Interviewer: The target is a HIT domain-containing protein: MSEEPKELTLFEKIANHTIPSDMVYEDDLCCAFKDINPCAPVHIIVVPKVCDGLTQLRYMREDQEQLVGHLMRVVGIVAMQQHLEPGYRVVINDGPDAQQTVLHLHIHVIGGKKCGWPPV

The starting minibinder is: GVLLFRRRRFTMEVLFVEYKGESWVLIKASARRRRDLERLARRLERLAERAAREYGASYSINRWPVRDKYALFVQVKRGHEAITAEDAAEVAR

Predicted structure:
């Protein structure tokens, strides 16, 4: 079937600066911003600026490994920036059972409180 | 609305948007030289600080290098009344 024109994801709009966000980190590859519905005192979302088919971790190509490695490095930077030395949780939701609603890879950084165990 | 300012020393784009019931002014700019971007950033920050003082706006400014140039992004909450097209043009002169 022919592809329909696709709407920009919420995260693409944030990354290209066409809507506002509480941005805490930005470089030429990615950005990080506060979740509008936080589940903890610190809840940050890290995203690549360009989706490029990377809607979910399951679709990561070999040539995107450096990008994803960079995203993980940024997670660590942001965590320390937000004073999460006591610890934090990193979550990537993939698919409907994980309740993924935005088809653009995004990494949750959650902290500022004792996180629950088991994780779910 | 969108305003675009192309100058020898920088480019600047200004968006007037409504988002989740709030008015915003969003400003993207880039310059080849860091000095030119920082000068623009200071002018924009002064404008945004005035907006905060006089209209109860709030703002943020971020900047980063991009290969052969430097980029910035300013966002001003409650910005439509506080920052006009004329203000943007003045900063861009």
């Amino acid at each position: 079937m022919s592809e329909e024109p696709k709407e920009l994801t919420l995260f693409e709009k944030i990354a290209n600066h066409t809507i506002p966000s509480d941005m805490v980190y930005e470089d030429d590859l990615c950005c990080a911003f506060k979740d509008i519905n936080p589940c903890a005192p610190v809840h940050i979302i890290v995203v690549p600026k360009v989706c490029d088919g990377l809607t979910q971790l399951r679709y990561m190509r070999e040539d995107q490994e450096q990008l994803v490695g960079h995203l993980m490095r940024v997670v660590g930077i942001v965590a320390m920036q937000q004073h999460l030395e006591p610890g934090y949780r990193v979550v990537i939701n993939d698919g409907p059972d994980a309740q993924q609603t935005v088809l653009h890879l995004h990494i949750h950084v959650i902290g500022g409180k004792k996180c629950g165990w088991p994780p779910v | 609305g969108v305003l675009l300012f192309r100058r020898r020393r920088f480019t600047m784009e200004v968006l007037f948007v409504e988002y989740k019931g709030e008015s915003w002014v969003l400003i993207k700019a880039s310059a080849r030289r860091r000095r030119d971007l920082e000068r623009l950033a200071r002018r924009l920050e002064r404008l945004a600080e005035r907006a905060a003082r006089e209209y109860g706006a709030s703002y943020s400014i971020n900047r980063w290098p991009v290969r052969d140039k430097y980029a910035l992004f300013v966002q001003v909450k409650r910005g439509h009344e506080a920052i006009t097209a004329e203000d943007a043009a003045e900063v861009a002169r």

Designer: All structures and binding effects here are computed, not measured.

Interviewer: What does W24Y+V66I do to the binder?

Designer: Predicted affinity is lower. Binder W24 rests on target P20, and V66 on target D28. The mutant cannot be placed reliably, so the cause is unclear.

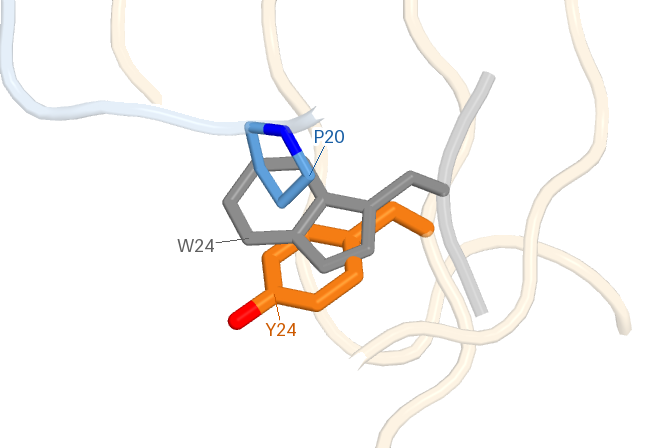
W24Y near target P20, with the old side chain gray, the new one orange and target residues blue. Throughout, dashed lines are the polar contacts of just the one model drawn; the discussion ignores those that don't recur across predictions.

Interviewer: And W24H+L26Q?

Designer: It ranks lower. Both original side chains cover target P20, and L26 also meets target T18 and I19. No dependable pose emerges, but polar replacements may suit this largely nonpolar patch poorly.

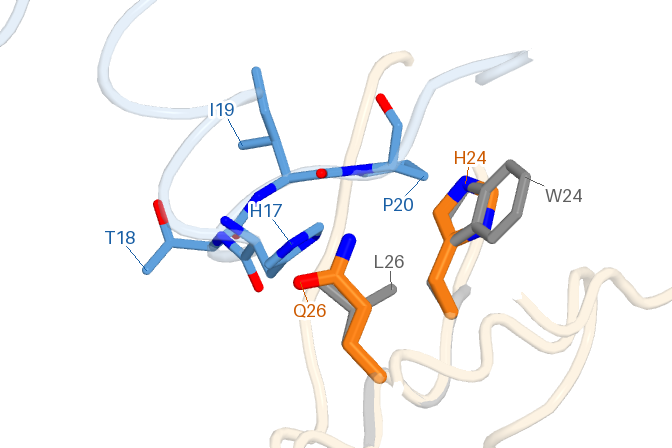
W24H+L26Q overlaid on the earlier pose, by target H17 through P20.

Interviewer: What about L15F+Q75I?

Designer: That is expected to hurt. Binder L15 contacts target T18, while Q75 lies against target P20 and hydrogen-bonds to the S21 backbone. Isoleucine cannot make that bond, though the new contacts are uncertain.

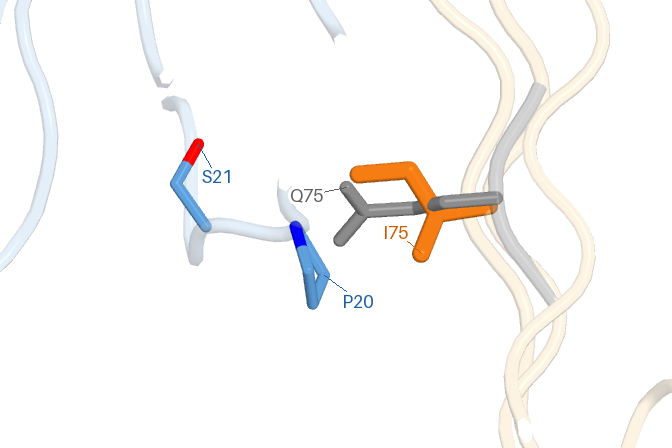
Q75I overlaid on the earlier pose, by target P20 and S21.

Interviewer: How does L15M+K28E fare?

Designer: It is a poorer predicted binder. L15 meets target T18, and K28 touches target H17 and donates a hydrogen bond to the N16 backbone. Glutamate cannot donate it, which may matter, but the mutant's placement is unresolved.

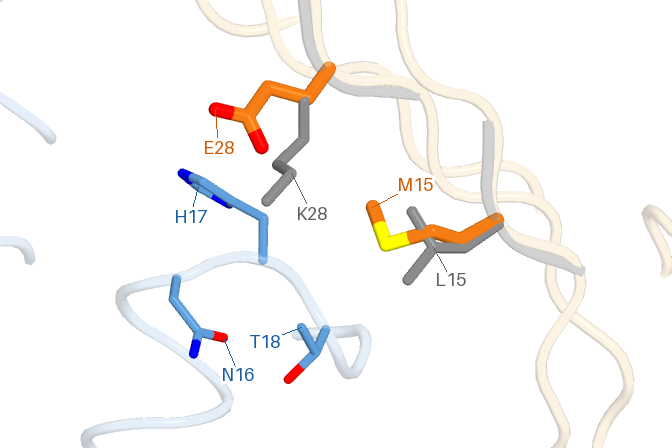
L15M+K28E overlaid on the earlier pose, by target N16, H17 and T18.

Interviewer: And W64Q+Q75I?

Designer: It ranks lower, so the start remains the running best. Binder W64 spreads across target H17, E26 and D27. Losing that broad ring and Q75's backbone bond could both contribute, although no trustworthy pose confirms it.

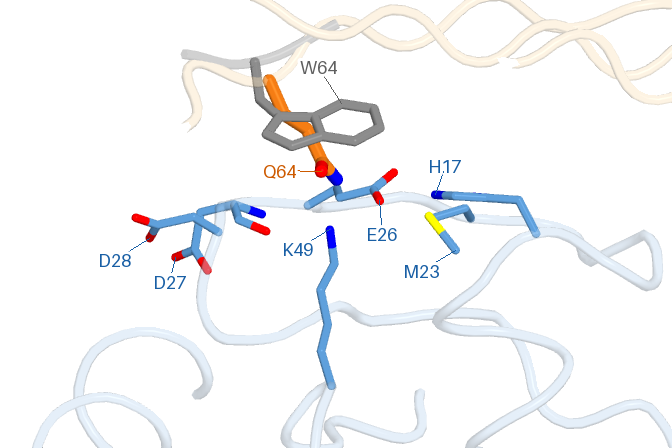
W64Q overlaid on the earlier pose, by target H17, E26 and D27.

Interviewer: What happens with V17I+K20E?

Designer: Predicted affinity is higher, making this the running best. Binder V17 only grazes target T18, whereas the larger isoleucine reaches target P20. Binder K20 contacts target I36, but glutamate there finds no steady partner.

The pose also shifts. Binder L26 moves from target T18 and I19 to H17, binder K28 trades its bond to target N16 for a salt bridge with E26, and binder S60 hydrogen-bonds to target D22. The gain may come from this rearrangement, and neither substitution can be credited alone.

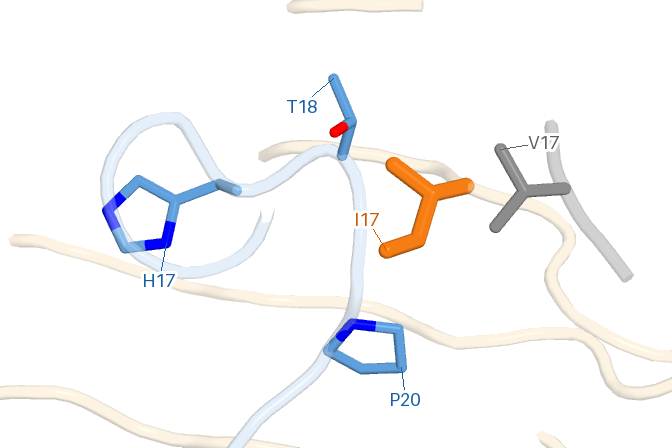
V17I near target H17, T18 and P20.

Interviewer: On that background, what about W24Y+F73Q?

Designer: It ranks higher, and both substitutions are kept. Tyrosine retains tryptophan's contact with target P20. Binder F73 lies against target H17 and M23; glutamine keeps the M23 contact and hydrogen-bonds to target E26, so an amide plausibly suits this partly acidic spot. Binder K28 also gains a hydrogen bond to target H17, while binder I17 loses its packing against P20.

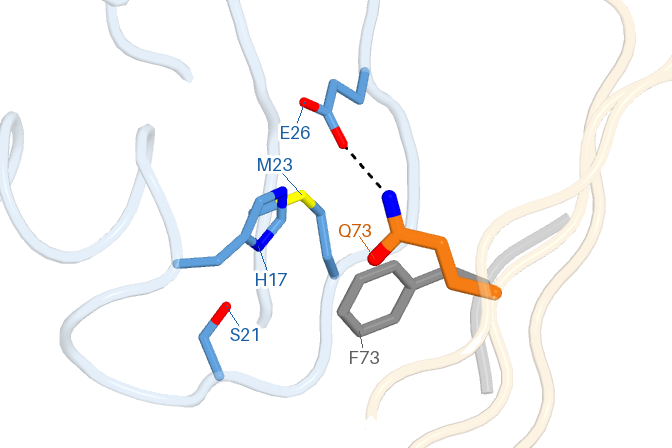
F73Q near target H17, M23 and E26.

Interviewer: And S60A+Q75L?

Designer: This is a better predicted binder and becomes the running best. Leucine replaces glutamine's bond to the target S21 backbone with packing against P20 and S21, suggesting that nonpolar cover suits this loop. Binder position 60 only brushes target D22, as serine or alanine, but its contribution cannot be separated.

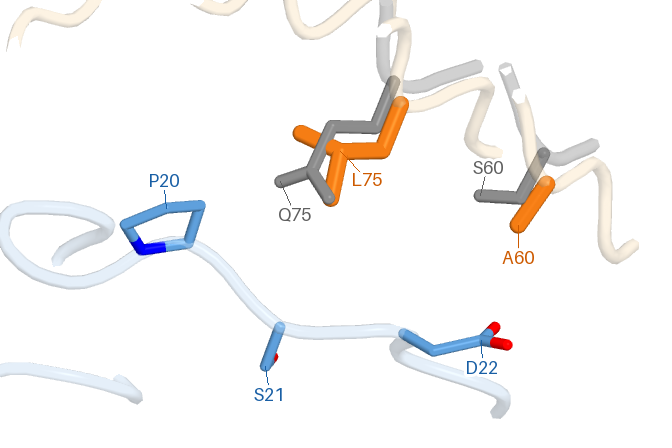
S60A+Q75L near target P20, S21 and D22.

Interviewer: How about Y19L+N62K?

Designer: Predicted affinity is far lower. Binder Y19 covers target I19 and P20. Binder N62 hydrogen-bonds to target D22 and the M23 backbone and touches V24. The mutant has no reliable pose; leucine may cover less, and lysine, despite complementing D22's charge, may miss the short amide's bonding geometry.

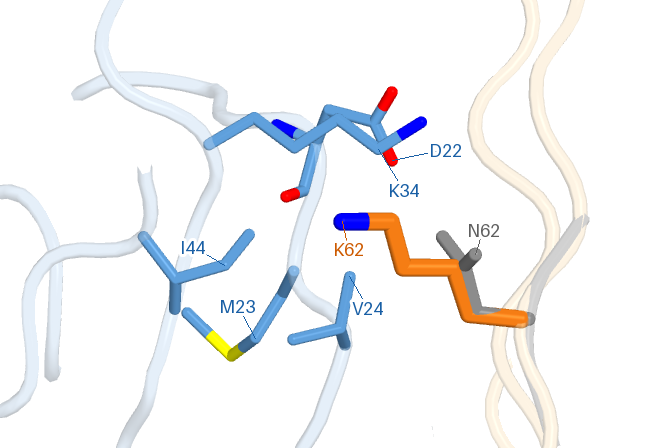
N62K overlaid on the earlier pose, by target D22, M23 and V24.

Interviewer: What does L15F+I17H do?

Designer: It is expected to hurt. Both original residues make only glancing contact. Now F15 meets target H17, and the new binder histidine bonds to that residue's backbone and touches target T18 and P20. Among other shifts, however, binder Q73 loses its bond to target E26, and L75 loses target P20. Those losses may outweigh the gains.

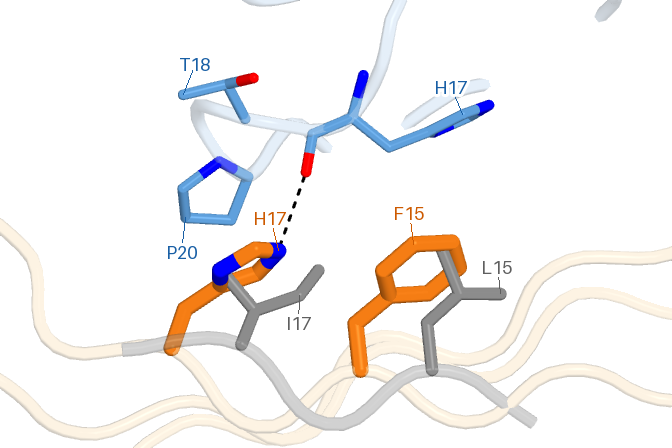
L15F+I17H near target H17, T18 and P20.

Interviewer: And V66A+L75V?

Designer: The mutant ranks lower. Alanine gives up binder V66's faint contact with target Y25 through D27. Valine at 75 only skims target P20 and S21, probably being too short to pack as leucine does.

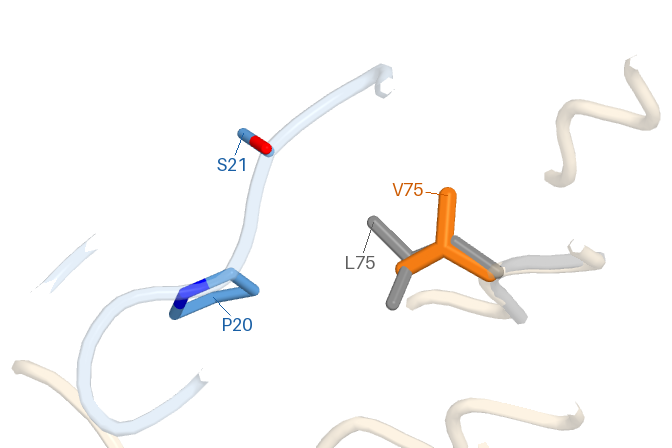
L75V near target P20 and S21.

Interviewer: What about Y19L+L75F?

Designer: It is a much poorer predicted binder. Both original side chains contact target P20, so shrinking one and enlarging the other may spoil the fit around it. The new arrangement is too uncertain to tell.

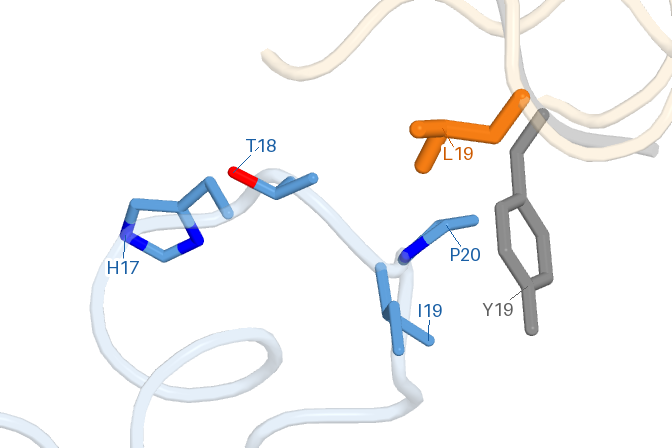
Y19L overlaid on the earlier pose, by target I19 and P20.

Interviewer: How does V66R+L75Y compare?

Designer: It ranks far lower. Binder V66 sits loosely by target Y25 through D27, while L75 fits against target P20 and S21. Tyrosine may be too bulky there, but without a credible pose, arginine could equally be responsible.

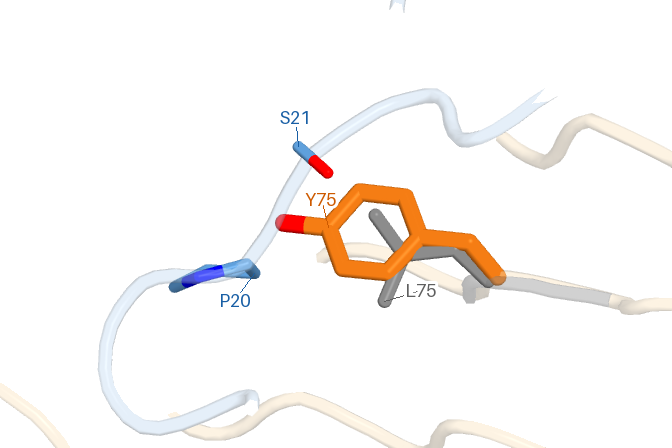
L75Y overlaid on the earlier pose, by target P20 and S21.

Interviewer: And A60E+L75I?

Designer: That is expected to hurt badly. Binder A60 sits beside target D22, where glutamate could bring charge repulsion, and isoleucine's earlier branching may disturb packing against target P20 and S21. Both are inferences, since the mutant's position is undetermined.

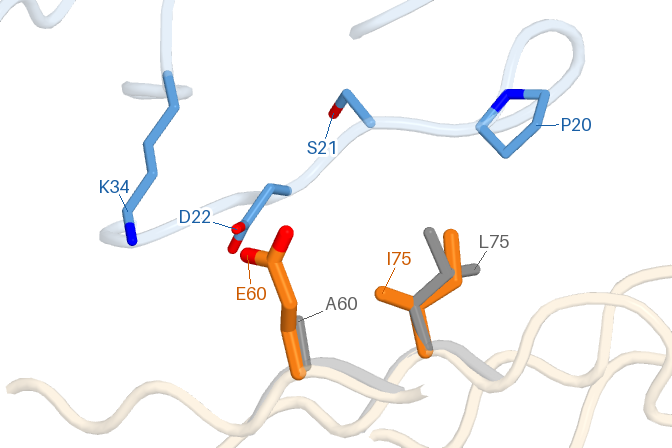
A60E+L75I overlaid on the earlier pose, by target P20, S21 and D22.

Interviewer: What happens with K28N+W64I?

Designer: Predicted affinity is much lower. Binder K28 bonds to target H17 and pairs with E26's charge. Binder W64 lies along target V24 through E26 and hydrogen-bonds to the E26 backbone. The new contacts are unknown, but the substitutions remove both the positive charge and the large ring serving that strand.

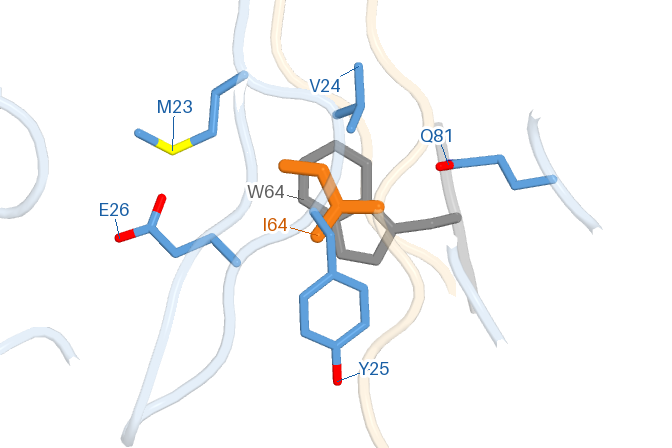
W64I overlaid on the earlier pose, by target V24, Y25 and E26.

Interviewer: And L4R+R33S?

Designer: Predicted affinity is essentially unchanged, and the pair is not kept. Neither binder position contacts the target steadily, before or after, which probably explains it.

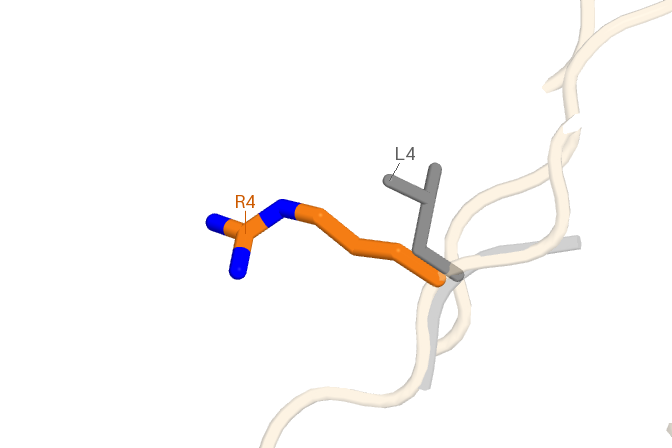
L4R, with no target residue close enough to draw.

Interviewer: What about V66L+Q73Y?

Designer: It ranks far lower. Binder V66 is peripheral, whereas Q73 touches target M23 and bonds to E26. A rigid ring may not reproduce that bond, consistent with the earlier phenylalanine, though this mutant cannot be positioned with confidence.

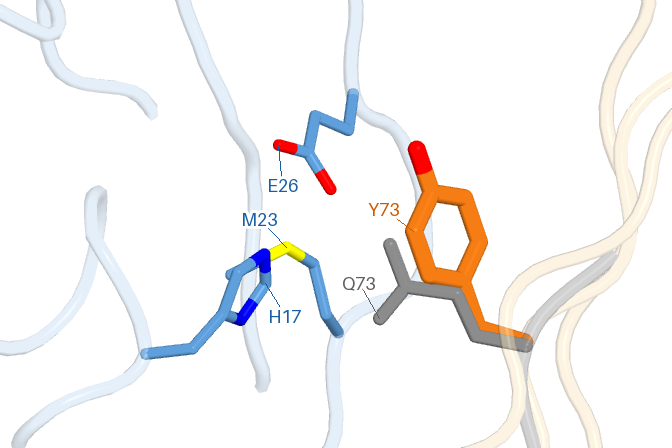
Q73Y overlaid on the earlier pose, by target H17, M23 and E26.

Interviewer: How does V66Y+L75N fare?

Designer: It is a poorer predicted binder. Tyrosine reaches beyond valine, touching target D27 and hydrogen-bonding to D28. Asparagine swaps leucine's packing for bonds to target D22 and the S21 backbone. Despite some other new contacts, binder N62 loses its bond to target D22, and Q73 its bond to target E26. The added polar contacts apparently do not repay those losses.

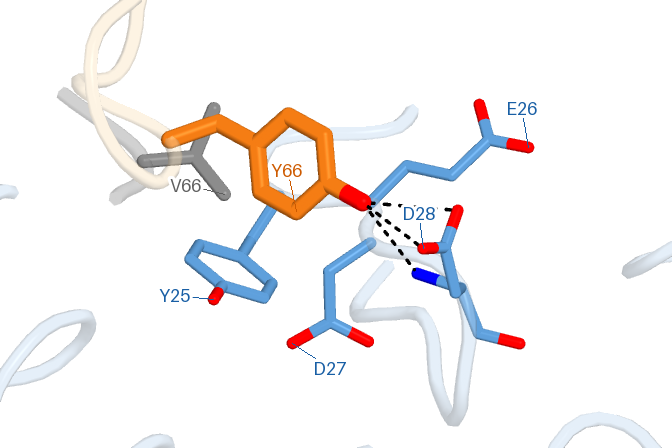
V66Y near target Y25 through D28.

Interviewer: Which design ranks highest overall?

Designer: The one carrying V17I+K20E+W24Y+S60A+F73Q+Q75L, with a confidently modelled interface and far higher predicted affinity than the start: GVLLFRRRRFTMEVLFIEYEGESYVLIKASARRRRDLERLARRLERLAERAAREYGASYAINRWPVRDKYALQVLVKRGHEAITAEDAAEVAR

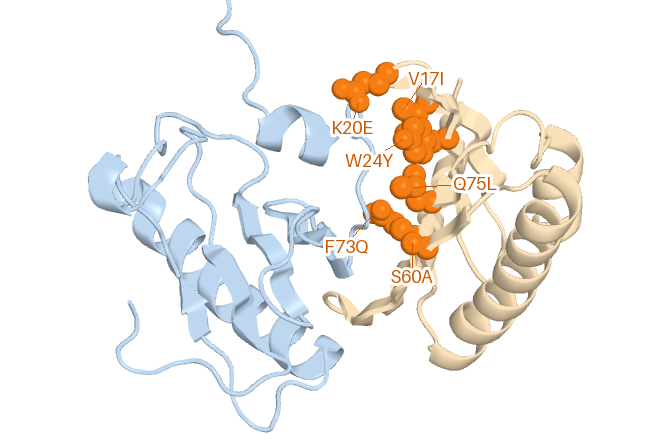
The final complex, with the target pale blue, the binder pale orange and side chains differing from the start as orange spheres.

Interviewer: What does this target want from a binder?

Designer: The predictions favor aromatic and aliphatic cover around target P20, from binder Y19, Y24 and L75, with binder L26 against target H17. Along target D22 through E26, they favor well-placed bonding partners: amides at binder positions 62 and 73, lysine at 28 for the salt bridge, and tryptophan at 64 lying along the strand.

They disfavor mutants that shrink binder Y19 or W64, replace K28 or N62, put an acid at 60 or a ring at 73, or give 75 a smaller, polar, aromatic or differently branched side chain. Since substitutions come in pairs, these preferences for single positions are inferred. Extra contacts do not appear to pay when they displace the existing bonds to target D22 and E26.